# Side chains at the interface of a minibinder and an isochorismatase family protein

The target is an isochorismatase family protein from an Actinomycetes bacterium.

Target sequence: MSNALLVVDVQNWGFAGDWPVPDHEALLERIRERVESARANGELVVWVQNDGDADEMDAPGEFFWELTLAPADGERVWRKTTKDVFESNPDMAAWLRDQGVTSLDIIGLQSEMCVRSSTLGARDAGFIARPVAGLHGTYPEGTHDESGPTGVTAAELSARVDAELA

Starting minibinder sequence: METPQEEELLELLSRDPEEFTEEEFEEIFEEALDYFEHGDPESPIFRRLVRLFYRLLKAFRRHLRRHGGDPKKAARIRFRYRARFLNR

This is the structural model for those sequences.
């Protein structure tokens, strides 16, 4: 029985430039520490990188698309175009099982989007899976589209996801 | 009661986008983004302006495509809109 750390969409659009997620420096430092701890303890680290459409800031090849933290030798990067990484990658579950993985700690961006969807995808694929409180973040609710801001802060939204998926 | 800035934005964002040059699009977006930084998100006028803003973003994307412009300019404006809420 082994756990893997799934690091979702820790990319420059959320951690660098002029428009990072709230509290991005502290969040990135906590994520870095968890990745380093995983490596020190022989825990498998698996990276997820979202490919934005050609007209988006996170299109492949753009600065904002790049991973903010560097994968180490032997750590695999899974690319996706869906919120749920397992949906983009039909072979991912089998690969994780071949690595001996039965459970996943899920960290990264965005709490209510790719983190939530990939947690549910992992559970549907048969893994014990959870987002790790304090290790995922987002933007304030409703700031992605024409529905508009709801007044729910990024921290409140992340906490809702923790409660939902407990 | 609508503020003078709200009245101006309602007028500007409701105009036919065929009227605008790329520079005019960008000037309107700068004013809208300034308003969104300070406005009340629960206000019906704010929400109406958000919808009009997104309509104008779609038009701007079409304008950029039509004239060989940088398609990411509209995406950057959308990200700046999101950033208005980072430090609430």
């Amino acid at each position: 029985m082994s756990n893997a750390l799934l690091v979702v969409d820790v990319q420059n659009w959320g951690f660098a430039g002029d428009w990072p997620v709230p509290d991005h420096e502290a969040l990135l430092e906590r994520i870095r520490e968890r990745v380093e701890s995983a490596r020190a303890n022989g825990e498998l680290v698996v990276w997820v990188q979202n490919d934005g459409d050609a007209d988006e800031m996170d299109a492949p090849g753009e600065f904002f698309w790049e991973l903010t933290l560097a994968p180490a030798d032997g750590e695999r990067v899974w690319r996706k175009t869906t919120k749920d990484v397992f949906e983009s990658n039909p072979d991912m579950a089998a690969w994780l099982r071949d690595q001996g993985v039965t459970s996943l700690d899920i960290i990264g961006l965005q709490s209510e989007m790719c983190v939530r969807s990939s947690t549910l995808g992992a559970r549907d694929a048969g893994f014990i899976a959870r987002p790790v409180a304090g290790l995922h973040g987002t933007y304030p609710e409703g700031t992605h589209d024409e529905s508009g801001p709801t007044g729910v802060t990024a921290a409140e939204l992340s906490a809702r996801v923790d409660a939902e998926l407990a | 009661m609508e503020t003078p800035q709200e009245e101006e934005l309602l007028e500007l964002l409701s105009r036919d986008p065929e009227e605008f040059t790329e520079e005019e699009f960008e000037e309107i977006f700068e004013e809208a983004l300034d308003y969104f930084e300070h406005g009340d998100p629960e206000s019906p006028i704010f929400r109406r302006l958000v919808r009009l803003f997104y309509r104008l973003l779609k038009a701007f994307r079409r304008h950029l495509r039509r004239h060989g412009g940088d398609p990411k300019k509209a995406a950057r404006i959308r990200f700046r809109y999101r950033a208005r809420f980072l430090n609430r």

All structures and effects on binding here are computed from a model of the complex, not measured.

## The polar target loops and the binder helices facing them

Trial 1. Once Tyr54→Ile/Lys72→Tyr is introduced, the binder is predicted to bind more weakly than the starting design, which remains the reference, meaning the best design so far. Binder Tyr54, in helix 3, lies against target Asp145 and Glu146. Binder Lys72, in helix 4, forms a salt bridge with target Glu62 and a hydrogen bond to the backbone of target Ala54. The variant cannot be placed reliably on the target. Losing a positive charge beside an acidic loop is a plausible cause, although the ring at position 54 is lost too.

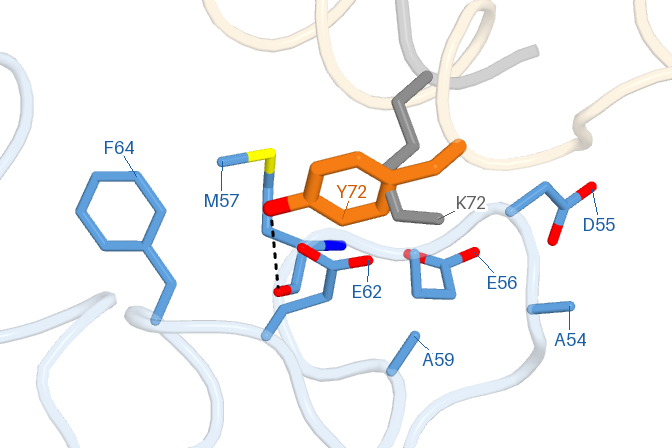
Lys72→Tyr near target Ala54, Glu56 and Glu62, with the old side chain in gray, the new one in orange and target residues in blue. These views use one predicted model apiece and draw its polar contacts as dashes; only those that persist from model to model count as bonds in the text.

Trial 2. Note that Tyr54→Trp/Ala75→Lys greatly weakens predicted affinity, so the reference stays. Binder Ala75, in helix 4, rests against target Met57, where a long, charged lysine may fit poorly. Tryptophan also needs more room than tyrosine beside target Asp145 and Glu146. No dependable binding arrangement emerges, and either substitution could be responsible.

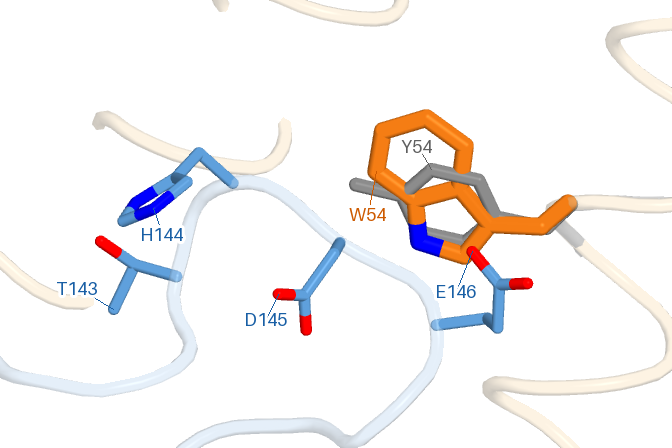
Tyr54→Trp beside target Thr143, His144, Asp145 and Glu146.

Trial 3. For the Arg78→Gln/Phe85→Met variant, the computed verdict is a severely impaired binder. In the reference, helix 4 uses Arg78 for a salt bridge with target Glu56, and Phe85 to cover target Pro140, Thr143 and Pro149. Glutamine cannot supply the charge, and methionine replaces a rigid ring with a flexible chain. The variant's position is too uncertain to show which loss matters.

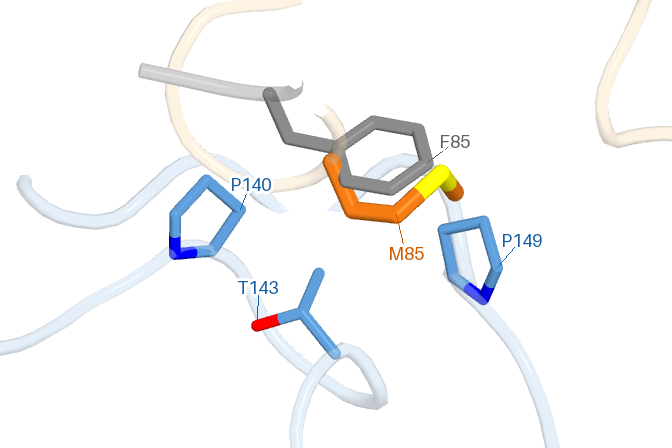
Phe85→Met near target Pro140, Thr143 and Pro149, with the variant laid onto the earlier design's pose.

Trial 4. Upon Arg76→Phe/Phe79→Ile, the complex is predicted to form far less readily. Both original helix 4 residues touch target Met57, and Phe79 also meets target Trp19. Although both replacements are nonpolar, the model finds no convincing fit. Hydrophobic character alone therefore seems insufficient at this patch, where side-chain shape may matter as well.

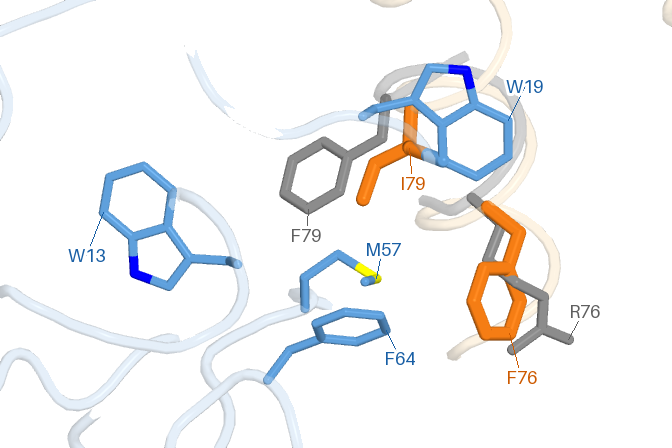
Arg76→Phe/Phe79→Ile among target Trp13, Trp19, Met57 and Phe64.

Trial 5. Once Val50→Asn is introduced, the design becomes a weaker binder in the prediction, and the starting design is still the reference. Binder Val50, in helix 3, sits against target Glu146, while the contacts of asparagine cannot be assigned with confidence. A charged neighbor does not necessarily call for a polar partner: glutamate has a hydrocarbon stem, which valine may suit better.

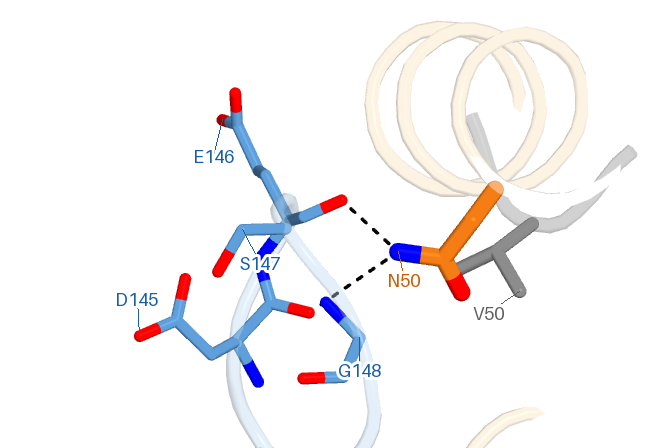
Val50→Asn beside target Asp145, Glu146, Ser147 and Gly148.

## Helix 4 and the target's prolines and aromatic rings

Trial 6. Note that Phe85→Leu/Leu86→Ala improves predicted affinity, and both substitutions are carried into a new reference. Near the end of helix 4, Leu85 keeps the contacts of phenylalanine with target Thr143 and Pro149 but gives up Pro140. Binder Leu86 reaches target Trp19, Pro20, Val21, Pro22 and Tyr139, whereas Ala86 touches Pro22 and Pro140. Smaller side chains may let the helix settle more comfortably between these proline-containing loops, though neither substitution can be credited alone.

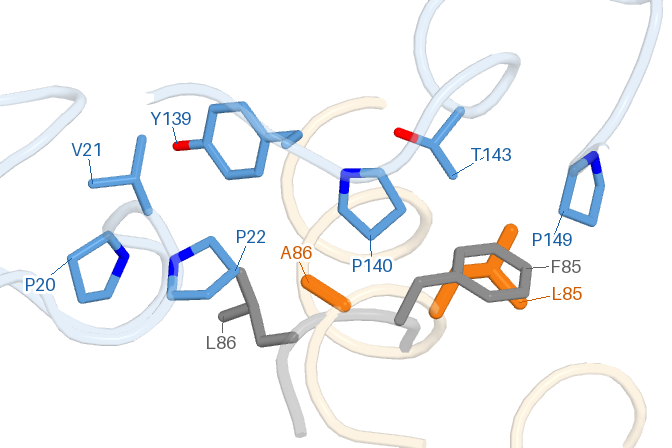
Phe85→Leu/Leu86→Ala among target Pro20, Pro22, Tyr139, Pro140, Thr143 and Pro149.

Trial 7. The predicted verdict on Arg76→Pro/Tyr81→Trp is a much poorer binder than the new reference. Binder Arg76 lies against target Met57 and binder Tyr81 against target Thr143, but the variant has no well-defined placement. Proline lacks the backbone amide hydrogen that a helix uses for hydrogen bonding, so it may distort helix 4. The larger ring at position 81 could contribute too.

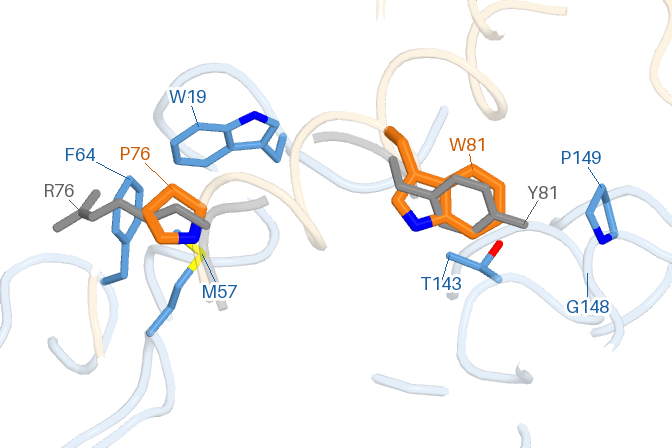
Arg76→Pro/Tyr81→Trp with target Trp19, Met57, Thr143 and Pro149.

Trial 8. With Phe79→Met/Arg80→Trp, the complex is expected to form much less readily. In the reference, binder Phe79 nestles among target Trp13, Trp19 and Met57, and binder Arg80 also leans on Trp19. The pair removes a ring from this cluster and adds one at the neighboring position, at the cost of a positive charge. No trustworthy contacts can be read for the variant, so the two effects remain entangled.

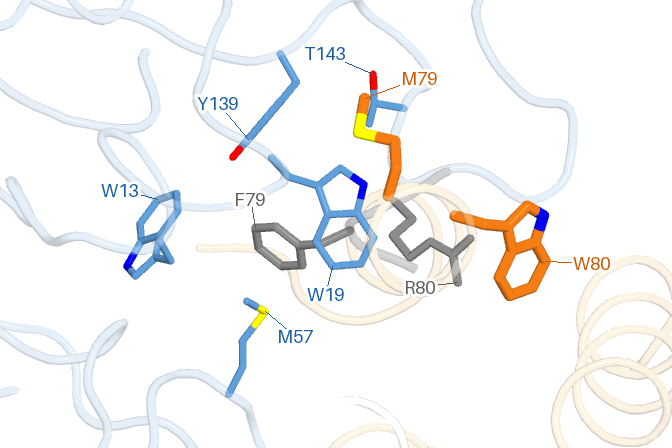
Phe79→Met/Arg80→Trp near target Trp13, Trp19, Met57 and Tyr139.

Trial 9. Once Ala75→Pro is introduced, predicted binding becomes far weaker. Binder Ala75 fits against target Glu56 and Met57 in the reference, and with proline the model no longer settles on a binding position. Alanine is compact and favors helices, whereas proline probably disturbs helix 4 just where it meets this loop.

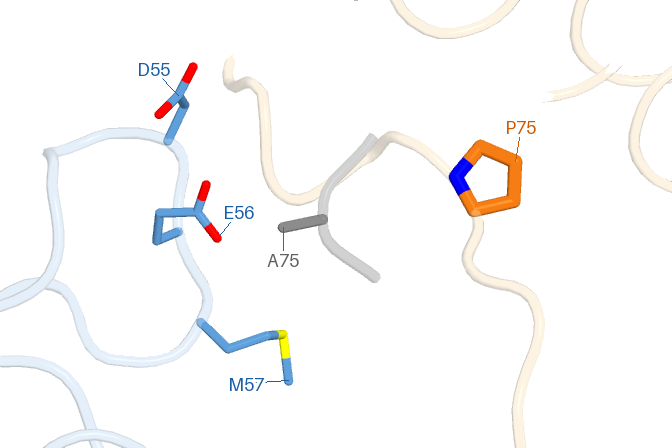
Ala75→Pro beside target Asp55, Glu56 and Met57, with the variant superimposed on the earlier design's pose.

Trial 10. Note that Arg82→Glu sharply lowers computed affinity. Binder Arg82 extends from helix 4 to form a hydrogen bond with target Gln110 and lies along target Tyr139, Thr143 and His144. Glutamate is shorter, opposite in charge and unable to donate a hydrogen bond when ionized. Those differences may explain why the variant lacks a credible docking position.

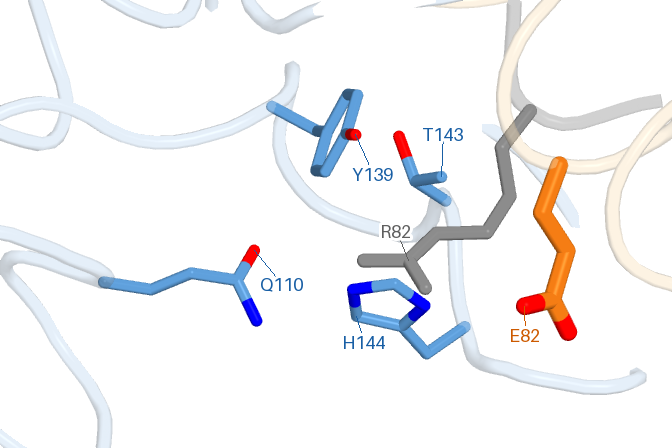
Arg82→Glu among target Gln110, Tyr139, Thr143 and His144.

Trial 11. For Tyr54→Phe/Phe79→Trp, the predicted verdict is an improved binder, and both substitutions join the reference. Binder Phe54 loses the hydrogen bond that tyrosine makes to the backbone of target Thr143, yet stays against target His144, Asp145 and Glu146. Binder Trp79 retains target Trp13, Trp19 and Met57 as neighbors and also reaches Tyr139. Fuller filling of this aromatic cluster is an attractive explanation, but the trial does not separate it from the change at position 54.

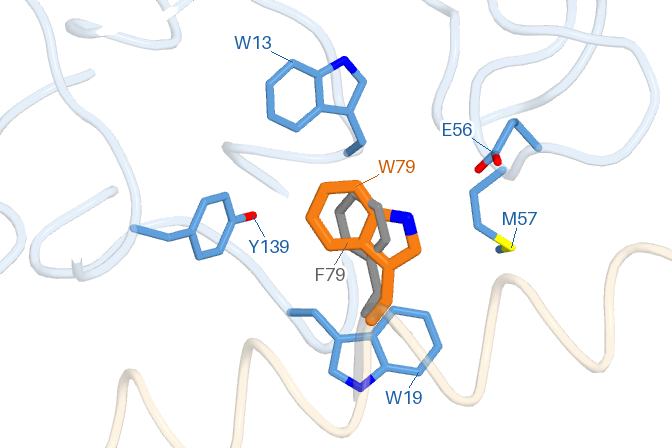
Phe79→Trp among target Trp13, Trp19, Met57 and Tyr139.

Trial 12. Upon Trp79→Phe/Tyr81→Lys, the modelled complex forms far less readily, and the reference is kept. Position 79 gives up the larger ring that reaches target Tyr139, while position 81 trades a ring against target Thr143 for a flexible, charged chain. Where the variant sits is unclear. Since earlier references accommodate Phe79, suspicion falls partly on Lys81, although it is not tested alone.

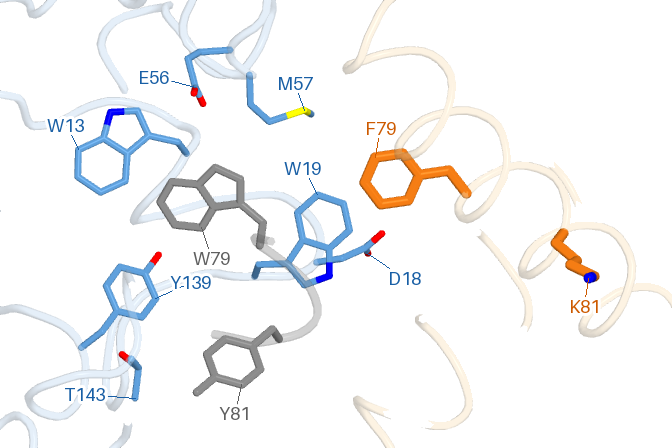
Trp79→Phe/Tyr81→Lys near target Trp13, Trp19, Met57, Tyr139 and Thr143, with the variant laid onto the earlier design's pose.

Trial 13. Once Arg82→His is introduced, the binder is expected to hold the target far more weakly. In the reference, Arg82 bonds to target Gln110 and rests on target Tyr139 and His144, whereas histidine yields no reliable arrangement. Histidine can form hydrogen bonds, but it is short and mostly neutral. Taken with the glutamate result, this suggests that the site needs arginine's reach, its charge or both.

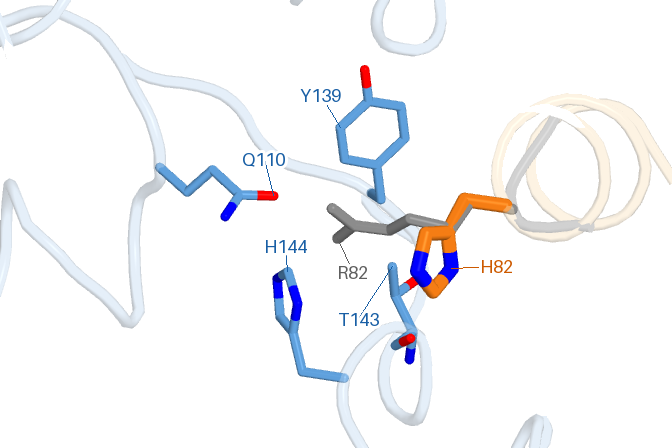
Arg82→His among target Gln110, Tyr139, Thr143 and His144.

## Helix 4 on either side of the aromatic cluster

Trial 14. Note that Lys72→Leu/Tyr81→Leu greatly reduces predicted affinity. Leucine's side chain can reproduce neither the salt bridge from binder Lys72 to target Glu62 nor its hydrogen bond to the backbone of target Ala54. At binder position 81, leucine removes the flat ring against target Thr143. The variant's contacts are unresolved, and both losses may count.

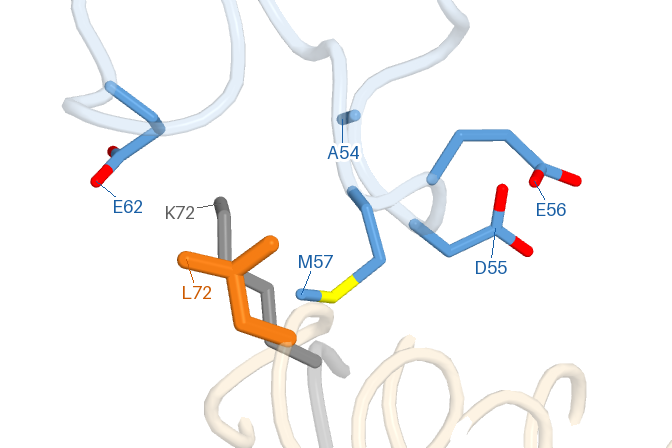
Lys72→Leu near target Ala54, Glu56 and Glu62.

Trial 15. The computed verdict on Ala83→Gly is a better binder, which becomes the reference. Binder Ala83 rests against target Trp19, while glycine only grazes it. Elsewhere, the salt bridge between binder Arg61 and target Asp55 disappears. These contacts do not explain the gain. Removing the methyl group might ease the fit near target Trp19, but that is conjecture, particularly as glycine usually destabilizes helices.

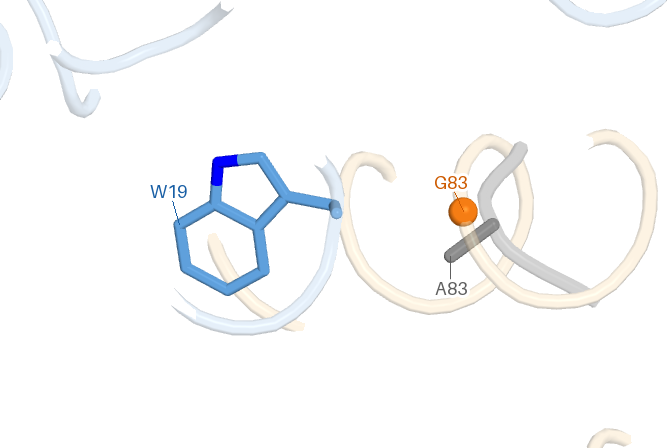
Ala83→Gly beside target Trp19.

Trial 16. With Lys72→Arg/Arg82→Leu, the complex is predicted to form much less readily, and its geometry is left in doubt. Arginine at binder position 72 preserves the charge that pairs with target Glu62, though in a different shape. Leucine at position 82 cannot make the hydrogen bond to target Gln110. The earlier single substitutions of Arg82 make that change the likelier cause, without showing that Arg72 is harmless.

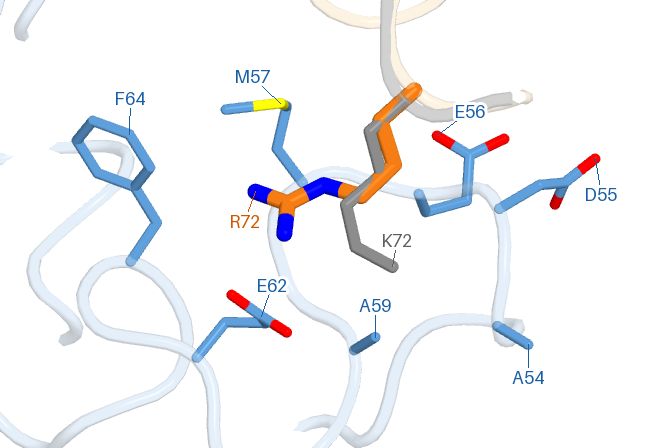
Lys72→Arg near target Ala54, Glu56 and Glu62.

Trial 17. Once Tyr81→Phe is introduced, the binder is predicted to bind less tightly, so tyrosine stays. Both rings touch target Thr143, but the variant loses a separate contact, between binder Arg76 and target Trp19. The tyrosine hydroxyl has no identified hydrogen bond to the target, so its benefit may be indirect, perhaps through the seating of helix 4.

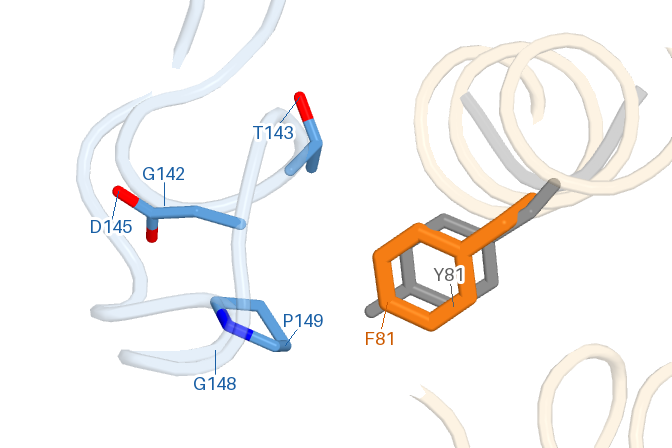
Tyr81→Phe near target Gly142, Thr143, Asp145 and Pro149.

Trial 18. Note that Lys72→Glu/Ala86→Gly weakens predicted affinity by a wide margin, leaving the reference unchanged. Glutamate puts a negative charge where binder Lys72 pairs with target Glu62, and glycine removes the methyl group with which binder Ala86 meets target Pro22 and Pro140. The model cannot position this variant securely. Charge repulsion and a looser helix end are both plausible causes.

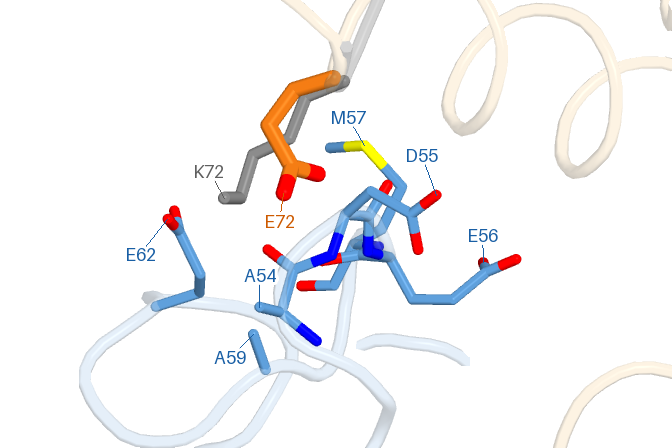
Lys72→Glu near target Ala54, Asp55, Glu56 and Glu62, with the variant superimposed on the earlier design's pose.

## The whole interface

The best design overall is the reference from trial 15, which carries Tyr54→Phe/Phe79→Trp/Ala83→Gly/Phe85→Leu/Leu86→Ala. It is predicted to bind far better than the starting design, and its interface is modelled with confidence.

Final sequence: METPQEEELLELLSRDPEEFTEEEFEEIFEEALDYFEHGDPESPIFRRLVRLFFRLLKAFRRHLRRHGGDPKKAARIRWRYRGRLANR

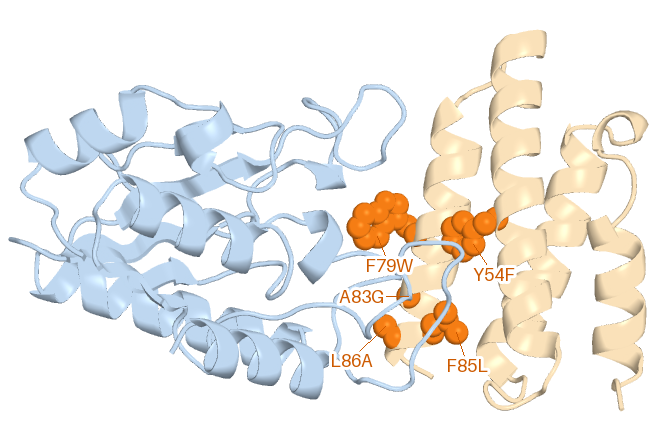
The final complex, with the target in pale blue, the binder in pale orange and the side chains that differ from the start as orange spheres.

The predictions favor an interface carried mainly by helix 4, with a large aromatic residue at its center: binder Trp79 against target Trp13, Trp19, Met57 and Tyr139. Long, positively charged side chains flank it. Binder Lys72 pairs with target Glu62, binder Arg78 pairs with target Glu56, and binder Arg82 forms a hydrogen bond with target Gln110. The evidence is most direct for Arg82, because the other two change only alongside other substitutions.

Around these anchors, the favored binder has small residues at Ala75, Gly83 and Ala86, with Tyr81 and the moderately sized Leu85 against target Thr143. From helix 3, nonpolar Val50 and Phe54 rest on the target loop around Glu146.

The predictions argue against proline within helix 4, shorter replacements for Arg82, asparagine at binder position 50 and removal of the Tyr81 hydroxyl. Less directly, they also discourage replacing Lys72 or Arg78, or giving up the aromatic ring at binder position 79.